Q: The target is a GIY-YIG nuclease family protein from Pseudomonadota: MKAFLEGLGVLEMRRIVCQPVPARWVAFHGRADLQWQPFPFNAAALQYIPQQPGFYCFFVGPPPAALPQVGYPMYLGKTERTLRTRFAEYLREQDNDAGRVHVRKFLNVFENELTFMCTHFAGTPQEVKATETALLNAMMPAYSDSGYSAEIRAPRGAWQ

The starting minibinder is: SDVERFSLRINNGGVLIYVRVFKDDDDDDDYYIVNLFVREGDIIELYDARLTEKQLKKLLRFLQ

Predicted complex (target, then binder):
């Protein structure tokens, strides 16, 4: 892809490469205190999402409902309510014309390719923030921002 | 503001490509903002590029 676009002489091109960093990837999978559970991102999965606070990450991968561990982390978020409540909010954002346009586009562009990886976590605000920062540093998700956990930014500002 | 014109998903020989095409309706007439998500093996590449209509047509043919 890179060489093809360079050969076309496109007007502008920005490129980011998301590649696992072994030490960071080990830190993500070595967190024995975090019990990650994969769910396909669709309405049928809602009833199985834990009613607990914690962290979640949207992953993209080929038939992602079957093989979530081979996906790529795209967006990390957290909730102090419940993971099920947050999942339901994203389902409504996927279908709602009144929702944030960029969030709806992300969720629909990767329809049937998204896995909602989630883990129970509860702690002080400081512990939650420290764990979130460690997870962001380990995963480096392509669409995450440091803003509100419910927000997904358009990719046009995420390059290089 | 950028208006999405279309998107498409391609799976070719284990290479996944997601293409999103936007047009800025406030500014220029004949360039497109093209976002590409390309996955091959354990590597993901994200592209944000500006293409002419002619270049966009060449890209879409290349992806076929």
């Amino acid at each position: 892809m890179k060489a093809f676009l360079e050969g076309l002489g496109v007007l502008e091109m920005r490129r980011i490469v998301c590649q696992p960093v072994p030490a960071r990837w080990v830190a993500f999978h070595g967190r024995a205190d975090l019990q990650w559970q994969p769910f396909p991102f669709n309405a049928a999965a809602l009833q199985y999402i834990p009613q607990q606070p914690g962290f979640y990450c949207f992953f993209v991968g080929p038939p992602p409902a079957a093989l979530p561990q081979v996906g790529y982390p795209m967006y990390l978020g957290k909730t102090e309510r419940t993971l099920r409540t947050r999942f339901a909010e994203y389902l409504r954002e996927q279908d709602n014309d009144a929702g944030r346009v960029h969030v709806r586009k992300f969720l629909n562009v990767f329809e049937n390719e998204l896995t909602f990886m989630c883990t129970h976590f509860a702690g002080t605000p400081q512990e939650v923030k420290a764990t979130e920062t460690a997870l962001l540093n380990a995963m480096m998700p392509a669409y995450s921002d440091s803003g509100y956990s419910a927000e997904i930014r358009a990719p046009r500002g995420a390059w290089q | 503001s950028d208006v999405e014109r279309f998107s498409l998903r391609i799976n070719n020989g284990g290479v996944l490509i997601y293409v999103r095409v936007f047009k800025d309706d406030d500014d220029d007439d004949d360039y497109y903002i093209v976002n590409l998500f390309v996955r091959e093996g354990d590597i993901i590449e994200l592209y944000d590029a500006r293409l002419t209509e002619k270049q966009l047509k060449k890209l879409l043919r290349f992806l076929q």

A: All structures and effects on binding here are computed estimates, and none has been tested by experiment.

Q: In the first round, how do the binder substitutions S7->V + Y47->W + F62->T affect the bound state?

A: It is predicted to be destabilised, so the starting design remains the template, the best design so far. Binder S7 has no steady contact, but Y47 lies against target M1, K2, L5, M13 and R15, hydrogen-bonding to R15 and the K2 backbone. Binder F62, in the helix, covers target M1 and F4. The variant has no reliable pose, perhaps because it disturbs both aromatic contacts.

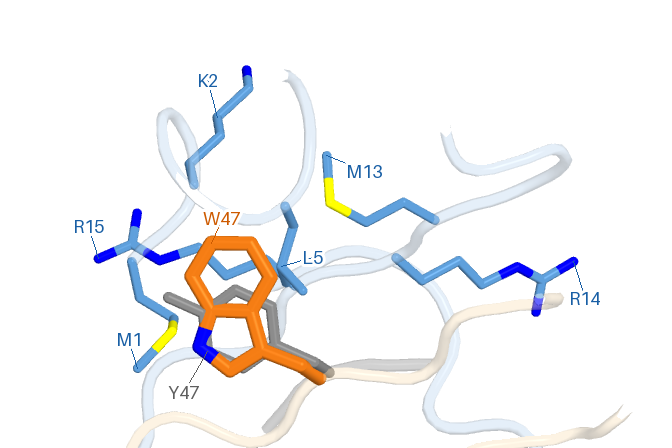
Y47->W near target M1, K2, L5, M13 and R15, with the old side chain gray, the new one orange and target residues blue. Each close-up shows one of several predicted models, with close polar atoms joined by dashes; the text follows the consensus of the predictions, so the two can differ.

Q: Does I44->R + R50->P undermine what the template does well?

A: Yes, predicted binding suffers badly, and no dependable pose emerges. Both positions lie in the binder's fourth strand, whose backbone pairs with target C18 at position 44 and with target L11 and E12 at 50. Proline may break that pairing, while arginine puts a charge where isoleucine meets target Y72.

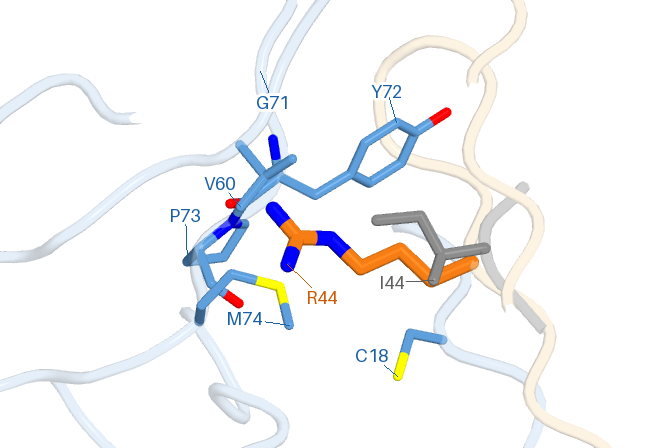
I44->R, overlaid on the template's pose, near target C18, V60 and Y72.

Q: Does Y31->E + N35->E + L46->G leave the target bound more firmly?

A: No, far less firmly, by prediction, and the binder's placement is uncertain. Binder Y31 touches target L11 from a loop, binder N35 has no steady partner, and binder L46 nestles against target I16, A142 and W159. Glycine removes that hydrophobic side chain and may loosen the strand, though the new charges could also matter.

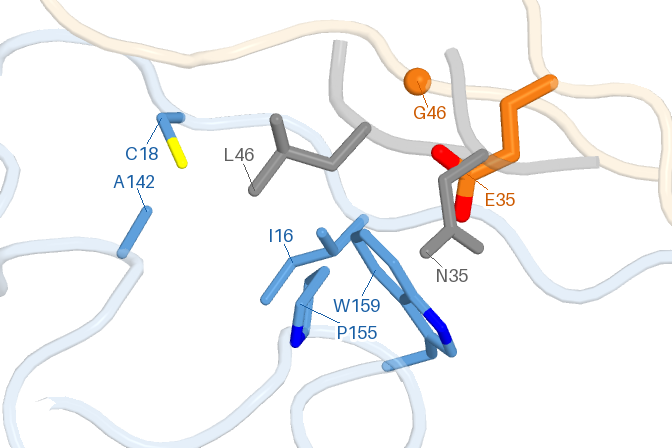
L46->G + N35->E, overlaid on the template's pose, with target I16, A142 and W159.

Q: Does binding survive R20->T + R50->V + Q55->V intact?

A: Yes, modelled binding is about the same, and the template stays. Binder position 20 loses its contact with target V109, and position 55 trades hydrogen bonds to the backbone of target L8 and G9 for packing. Binder V50 keeps arginine's backbone bonds and packing with target L11 and E12, suggesting that this pairing needs no positive charge.

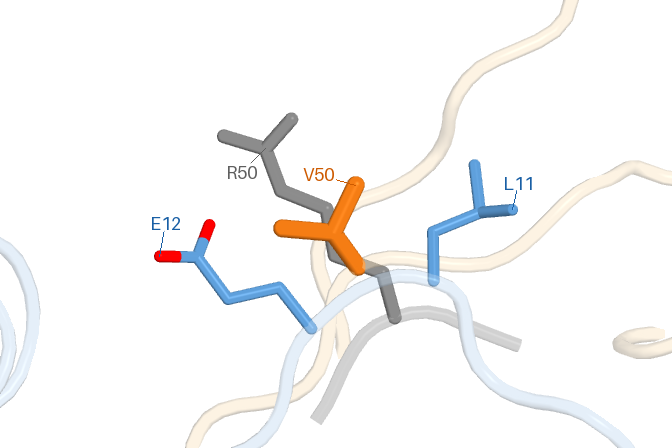
R50->V beside target L11 and E12.

Q: Is G41->L + I44->W + L51->F a neutral change?

A: Yes, it is predicted to be neutral and is not carried forward. Binder L41 and W44 gain hydrogen bonds to target Y72, and binder F51 reaches target L5 as well as V10. Losses elsewhere, including the backbone bond from binder R50 to target E12, may offset those gains.

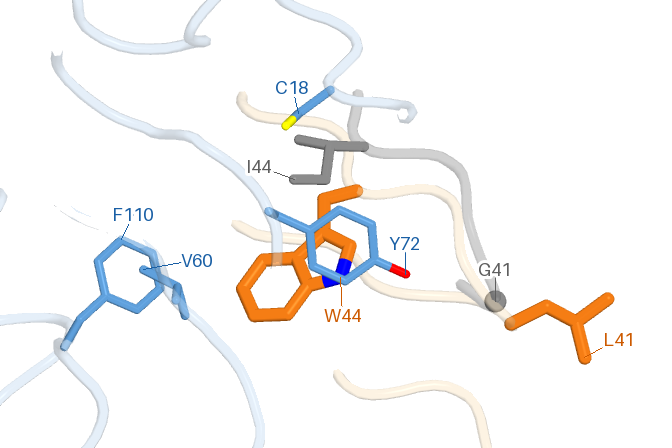
I44->W + G41->L with target C18, V60, Y72 and F110.

Q: After Y18->F + D48->I + A49->W, does the binder attach better?

A: No, it is expected to attach far less well. In the template, binder Y18 meets target E113, binder D48 pairs with the backbone of target R14, and binder A49 touches target M13. Tryptophan may be too bulky there, but without a trustworthy pose the cause stays open.

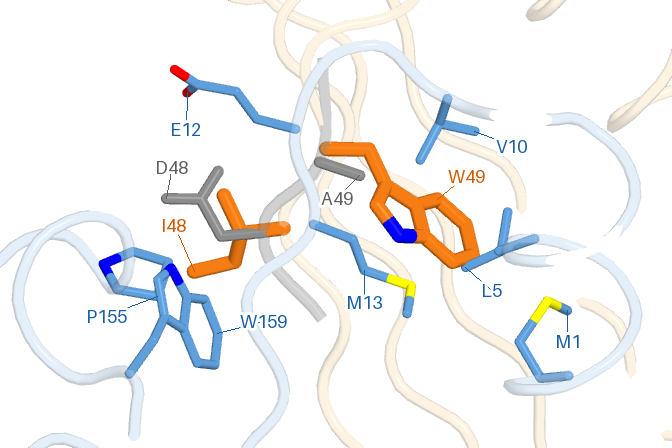
D48->I + A49->W, overlaid on the template's pose, near target L5, M13 and W159.

Q: What does Y31->E + F37->V + R50->W do to the bound state?

A: The modelled complex is strongly destabilised, with no settled pose. Binder Y31 and R50 both lean on target L11, while binder F37 only grazes target V60. Y31->E now appears in two large setbacks, but never alone, so it is only a suspect.

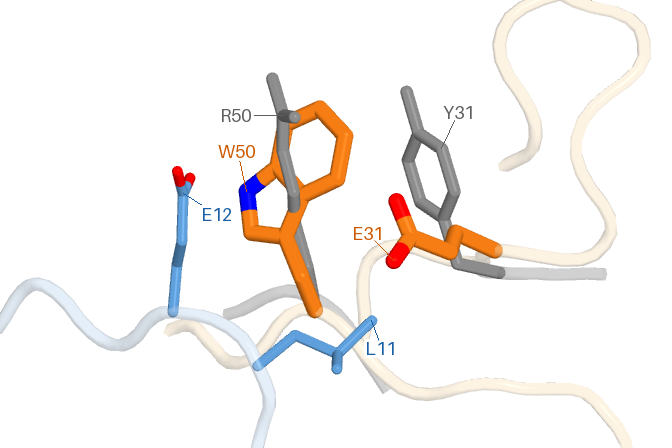
R50->W + Y31->E, overlaid on the template's pose, beside target L11 and E12.

Q: Does R20->P + D42->N + L51->R undermine the template's hold?

A: Yes, severely, in a prediction that cannot place the binder reliably. Binder R20 rests on target V109 and binder L51 on target V10, while the loop's D42 is peripheral. Proline may distort the binder's second strand, and arginine probably suits a hydrophobic contact less well than leucine or phenylalanine.

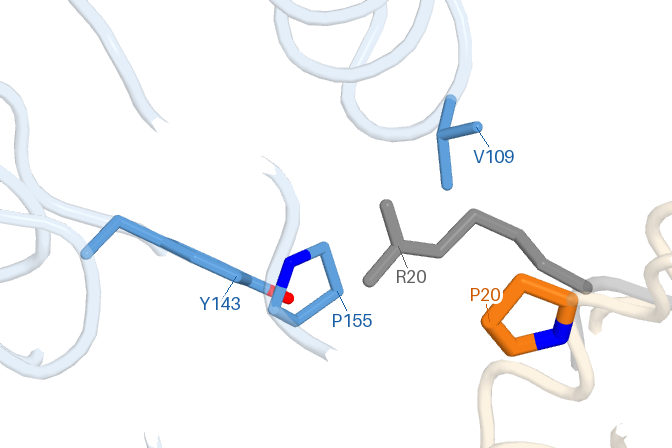
R20->P, overlaid on the template's pose, near target V109, Y143 and P155.

Q: Is the target held more firmly with I43->L + Y47->V + K58->L?

A: No, the computed hold is weaker and the pose uncertain. Binder I43 ordinarily touches target Q19, and binder K58 target L8. Valine at 47 has neither tyrosine's reach nor its hydroxyl, a plausible cause given how much of the target that ring engages.

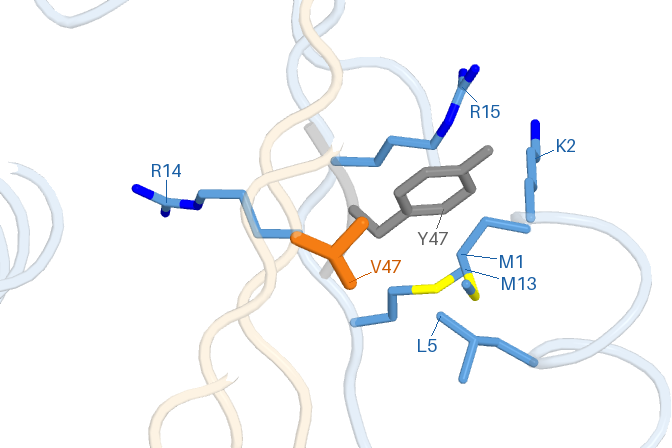
Y47->V among target M1, K2, L5, M13 and R15.

Q: Does binding come through I44->M + L46->I + R50->K intact?

A: Yes, and it is predicted to improve, making this the new template. All three keep their backbone pairing. Binder M44 packs against target C18 as well as Y72, while position 46 exchanges packing with target I16, A142 and W159 for M74. Binder K50 keeps arginine's contacts. Flexible methionine and strand-favoring isoleucine may fit this hydrophobic patch better, though neither is tested alone.

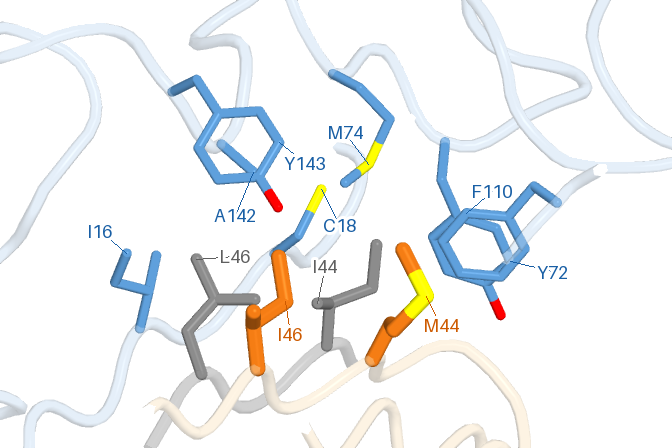
L46->I + I44->M with target I16, C18, Y72 and M74.

Q: On that template, is I43->R + L59->Q neutral?

A: No, it is predicted to be highly detrimental, leaving no credible pose. Binder I43 lies against target Q19, and binder L59, in the helix, against target M1 and F4. Both become polar, which plausibly costs hydrophobic packing.

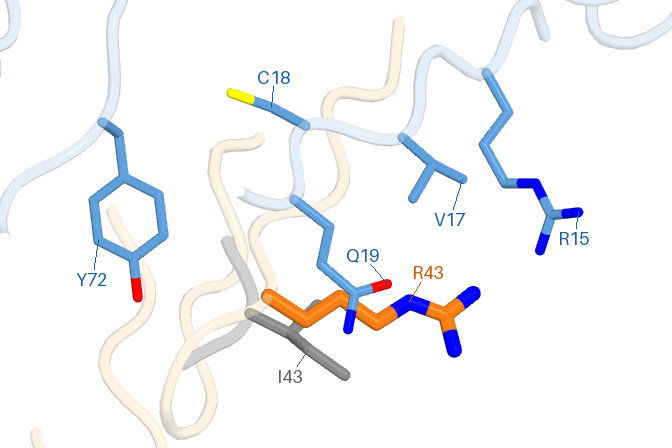
I43->R near target R15, V17 and Q19.

Q: Does the binder attach better after G41->V + M44->Y + Y47->A?

A: No, modelled attachment is much poorer, and the new contacts cannot be trusted. Alanine strips away the ring that sits among target M1, K2, L5, M13 and R15. Binder G41 and M44 both contact target Y72, so extra bulk there may contribute.

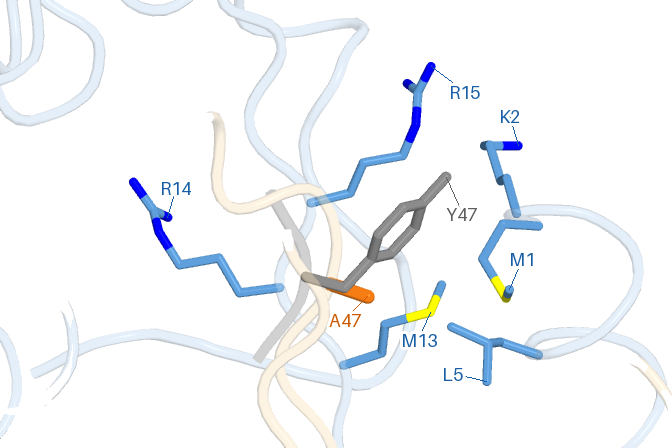
Y47->A, overlaid on the template's pose, among target M1, L5, M13 and R15.

Q: How would you characterise the impact of F37->V + M44->I?

A: The stability of the modelled complex is essentially unaltered, and the template stays. Binder V37 keeps phenylalanine's contacts with target V109 and F110. Binder I44 loses side-chain packing with target C18 but keeps the backbone bond. Gains elsewhere, including a salt bridge from binder K50 to target E12, may compensate.

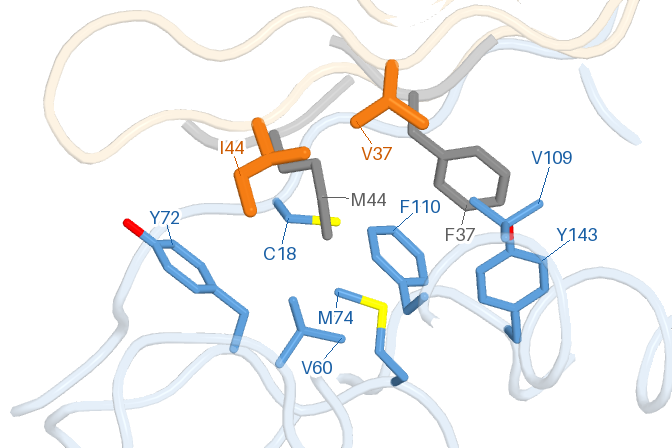
M44->I + F37->V with target C18, Y72, V109 and F110.

Q: Does L36->Y + M44->W undermine the template's strengths?

A: Yes, predicted binding drops sharply, with no clear pose. Binder L36 normally meets target M1, and binder M44 target C18 and Y72. Tryptophan at 44 is tolerated in the fifth round, so suspicion falls on the larger residue at 36, or on how tryptophan fits its changed neighbours.

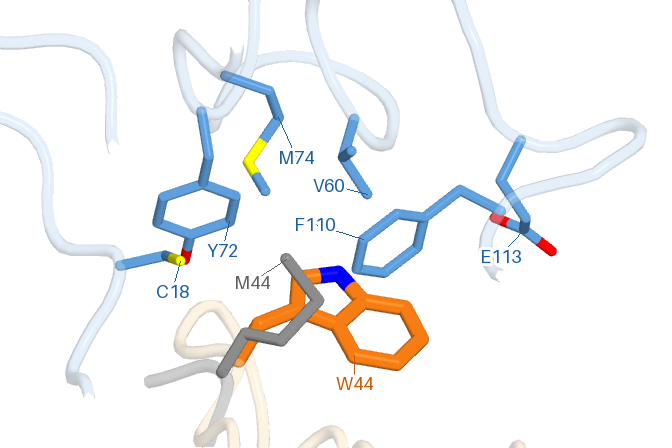
M44->W near target C18, V60, Y72 and M74.

Q: Does N35->D + A49->L leave the target more firmly bound?

A: Yes, more firmly in the prediction, and this becomes the template. Binder L49 reaches target L5 as well as M13, apparently filling hydrophobic space that alanine leaves empty. Binder D35 just brushes target K105, where its negative charge might help. Binder F37 and I46 also gain contact with target Y143.

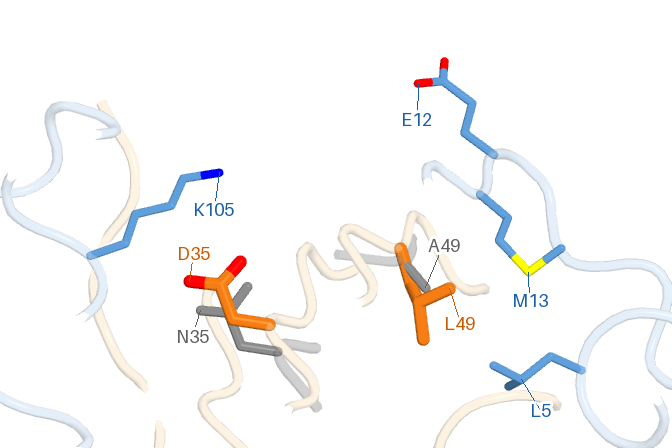
A49->L + N35->D with target L5, M13 and K105.

Q: Does binding survive F37->I + E40->K + M44->I intact?

A: No, it is predicted to weaken. Binder M44 now packs against target C18, Y72, M74 and F110, and isoleucine retains only Y72 of these. Binder position 37 loses target Y143, while 40 makes no steady contact either way. Thinner hydrophobic packing is a likely cause, although M44->I is tolerated on the previous template.

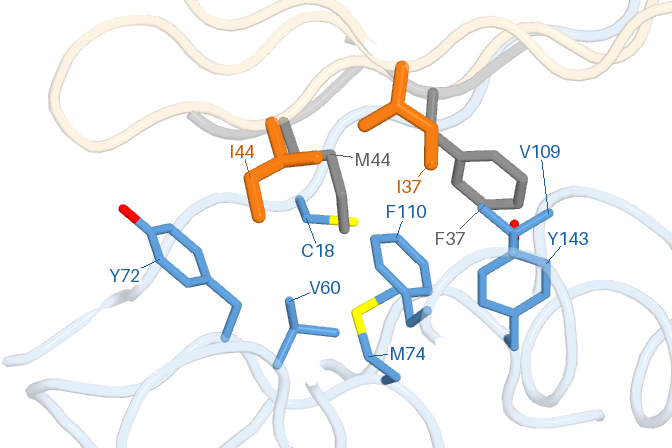
M44->I + F37->I with target Y72, M74, F110 and Y143.

Q: Is M44->I + I46->L + L49->A neutral for binding?

A: No, restoring these starting residues is computed to be very detrimental. Backbone pairing persists, but position 44 loses packing with target C18, M74 and F110 while gaining V60, position 46 loses target Y143, and 49 loses target L5. This suggests that their side chains together matter beyond the pairing itself.

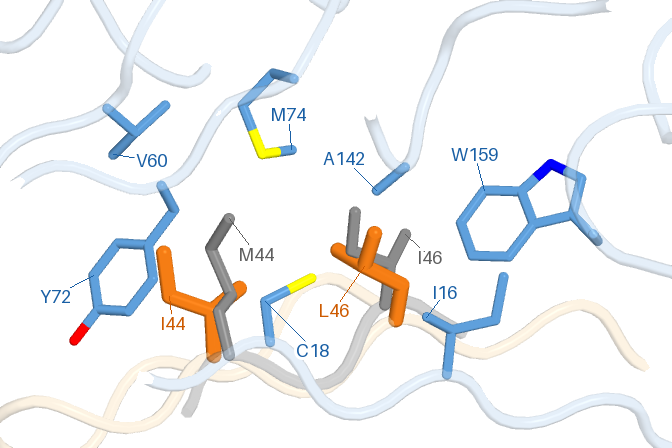
I46->L + M44->I with target I16, C18, V60 and Y72.

Q: With E40->K + E45->R + L51->P, does the binder attach better?

A: No, it is expected to attach far less well, without a convincing pose. Binder E40 has no steady partner, but E45 forms a salt bridge with target R15, which arginine would probably repel. Proline may also disrupt the strand's end, where binder L51 meets target V10.

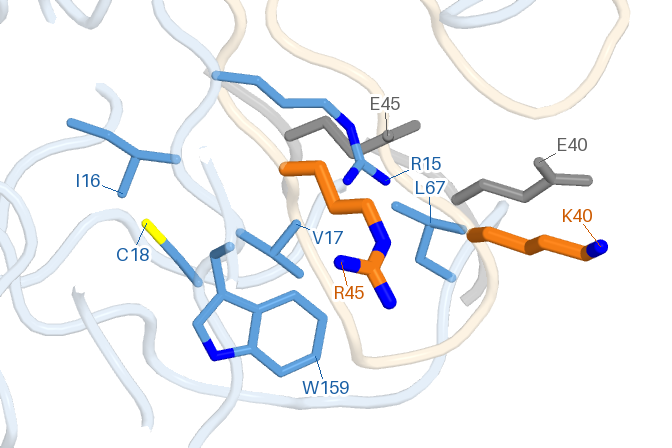
E45->R + E40->K, overlaid on the template's pose, with target R15, I16 and V17.

Q: How does S7->K + Y31->I + F62->Y affect the bound state?

A: It is predicted to be stabilised, and all three are kept. Unlike serine, binder K7 reaches from the first strand to form a salt bridge with target E111 and a hydrogen bond to the backbone of target N108. Position 31 still only skims target L11, and binder Y62 preserves the packing against target M1 and F4. Lysine makes the clearest new contacts, but its contribution is not isolated.

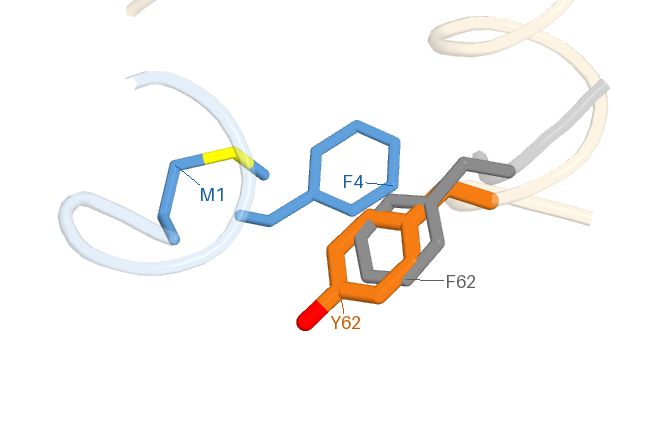
F62->Y beside target M1 and F4.

Q: Which design is best overall?

A: The one carrying S7->K + Y31->I + N35->D + I44->M + L46->I + A49->L + R50->K + F62->Y. It is predicted to bind far better than the start, with a confidently modelled interface. Its sequence is: SDVERFKLRINNGGVLIYVRVFKDDDDDDDIYIVDLFVREGDIMEIYDLKLTEKQLKKLLRYLQ

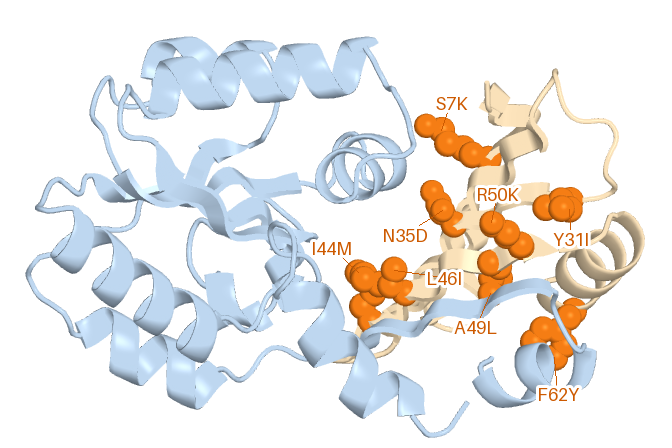
The final complex, with the target pale blue, the binder pale orange and the side chains that differ from the start as orange spheres.

Q: What does this target want from a binder?

A: The predictions favor a strand whose positions 44, 46, 48 and 50 pair with the target backbone at C18, I16, R14, E12 and L11. They favor medium-sized hydrophobic side chains along it: methionine at 44 against target V60, Y72, M74 and F110, isoleucine at 46 against target Y143, and leucine at 49 against target L5 and M13.

Around the target's N-terminal region, they favor tyrosine at binder 47, hydrophobic residues at 51 and 59, and an aromatic ring at 62. Complementary charges complete the interface, with binder E45 facing target R15 and binder K7 facing target E111.

They disfavor proline or glycine in place of contacting strand residues, replacing binder Y47, reversing the charge at 45, and putting polar residues on hydrophobic contacts. Since every round combines substitutions, these preferences for single positions remain inferences.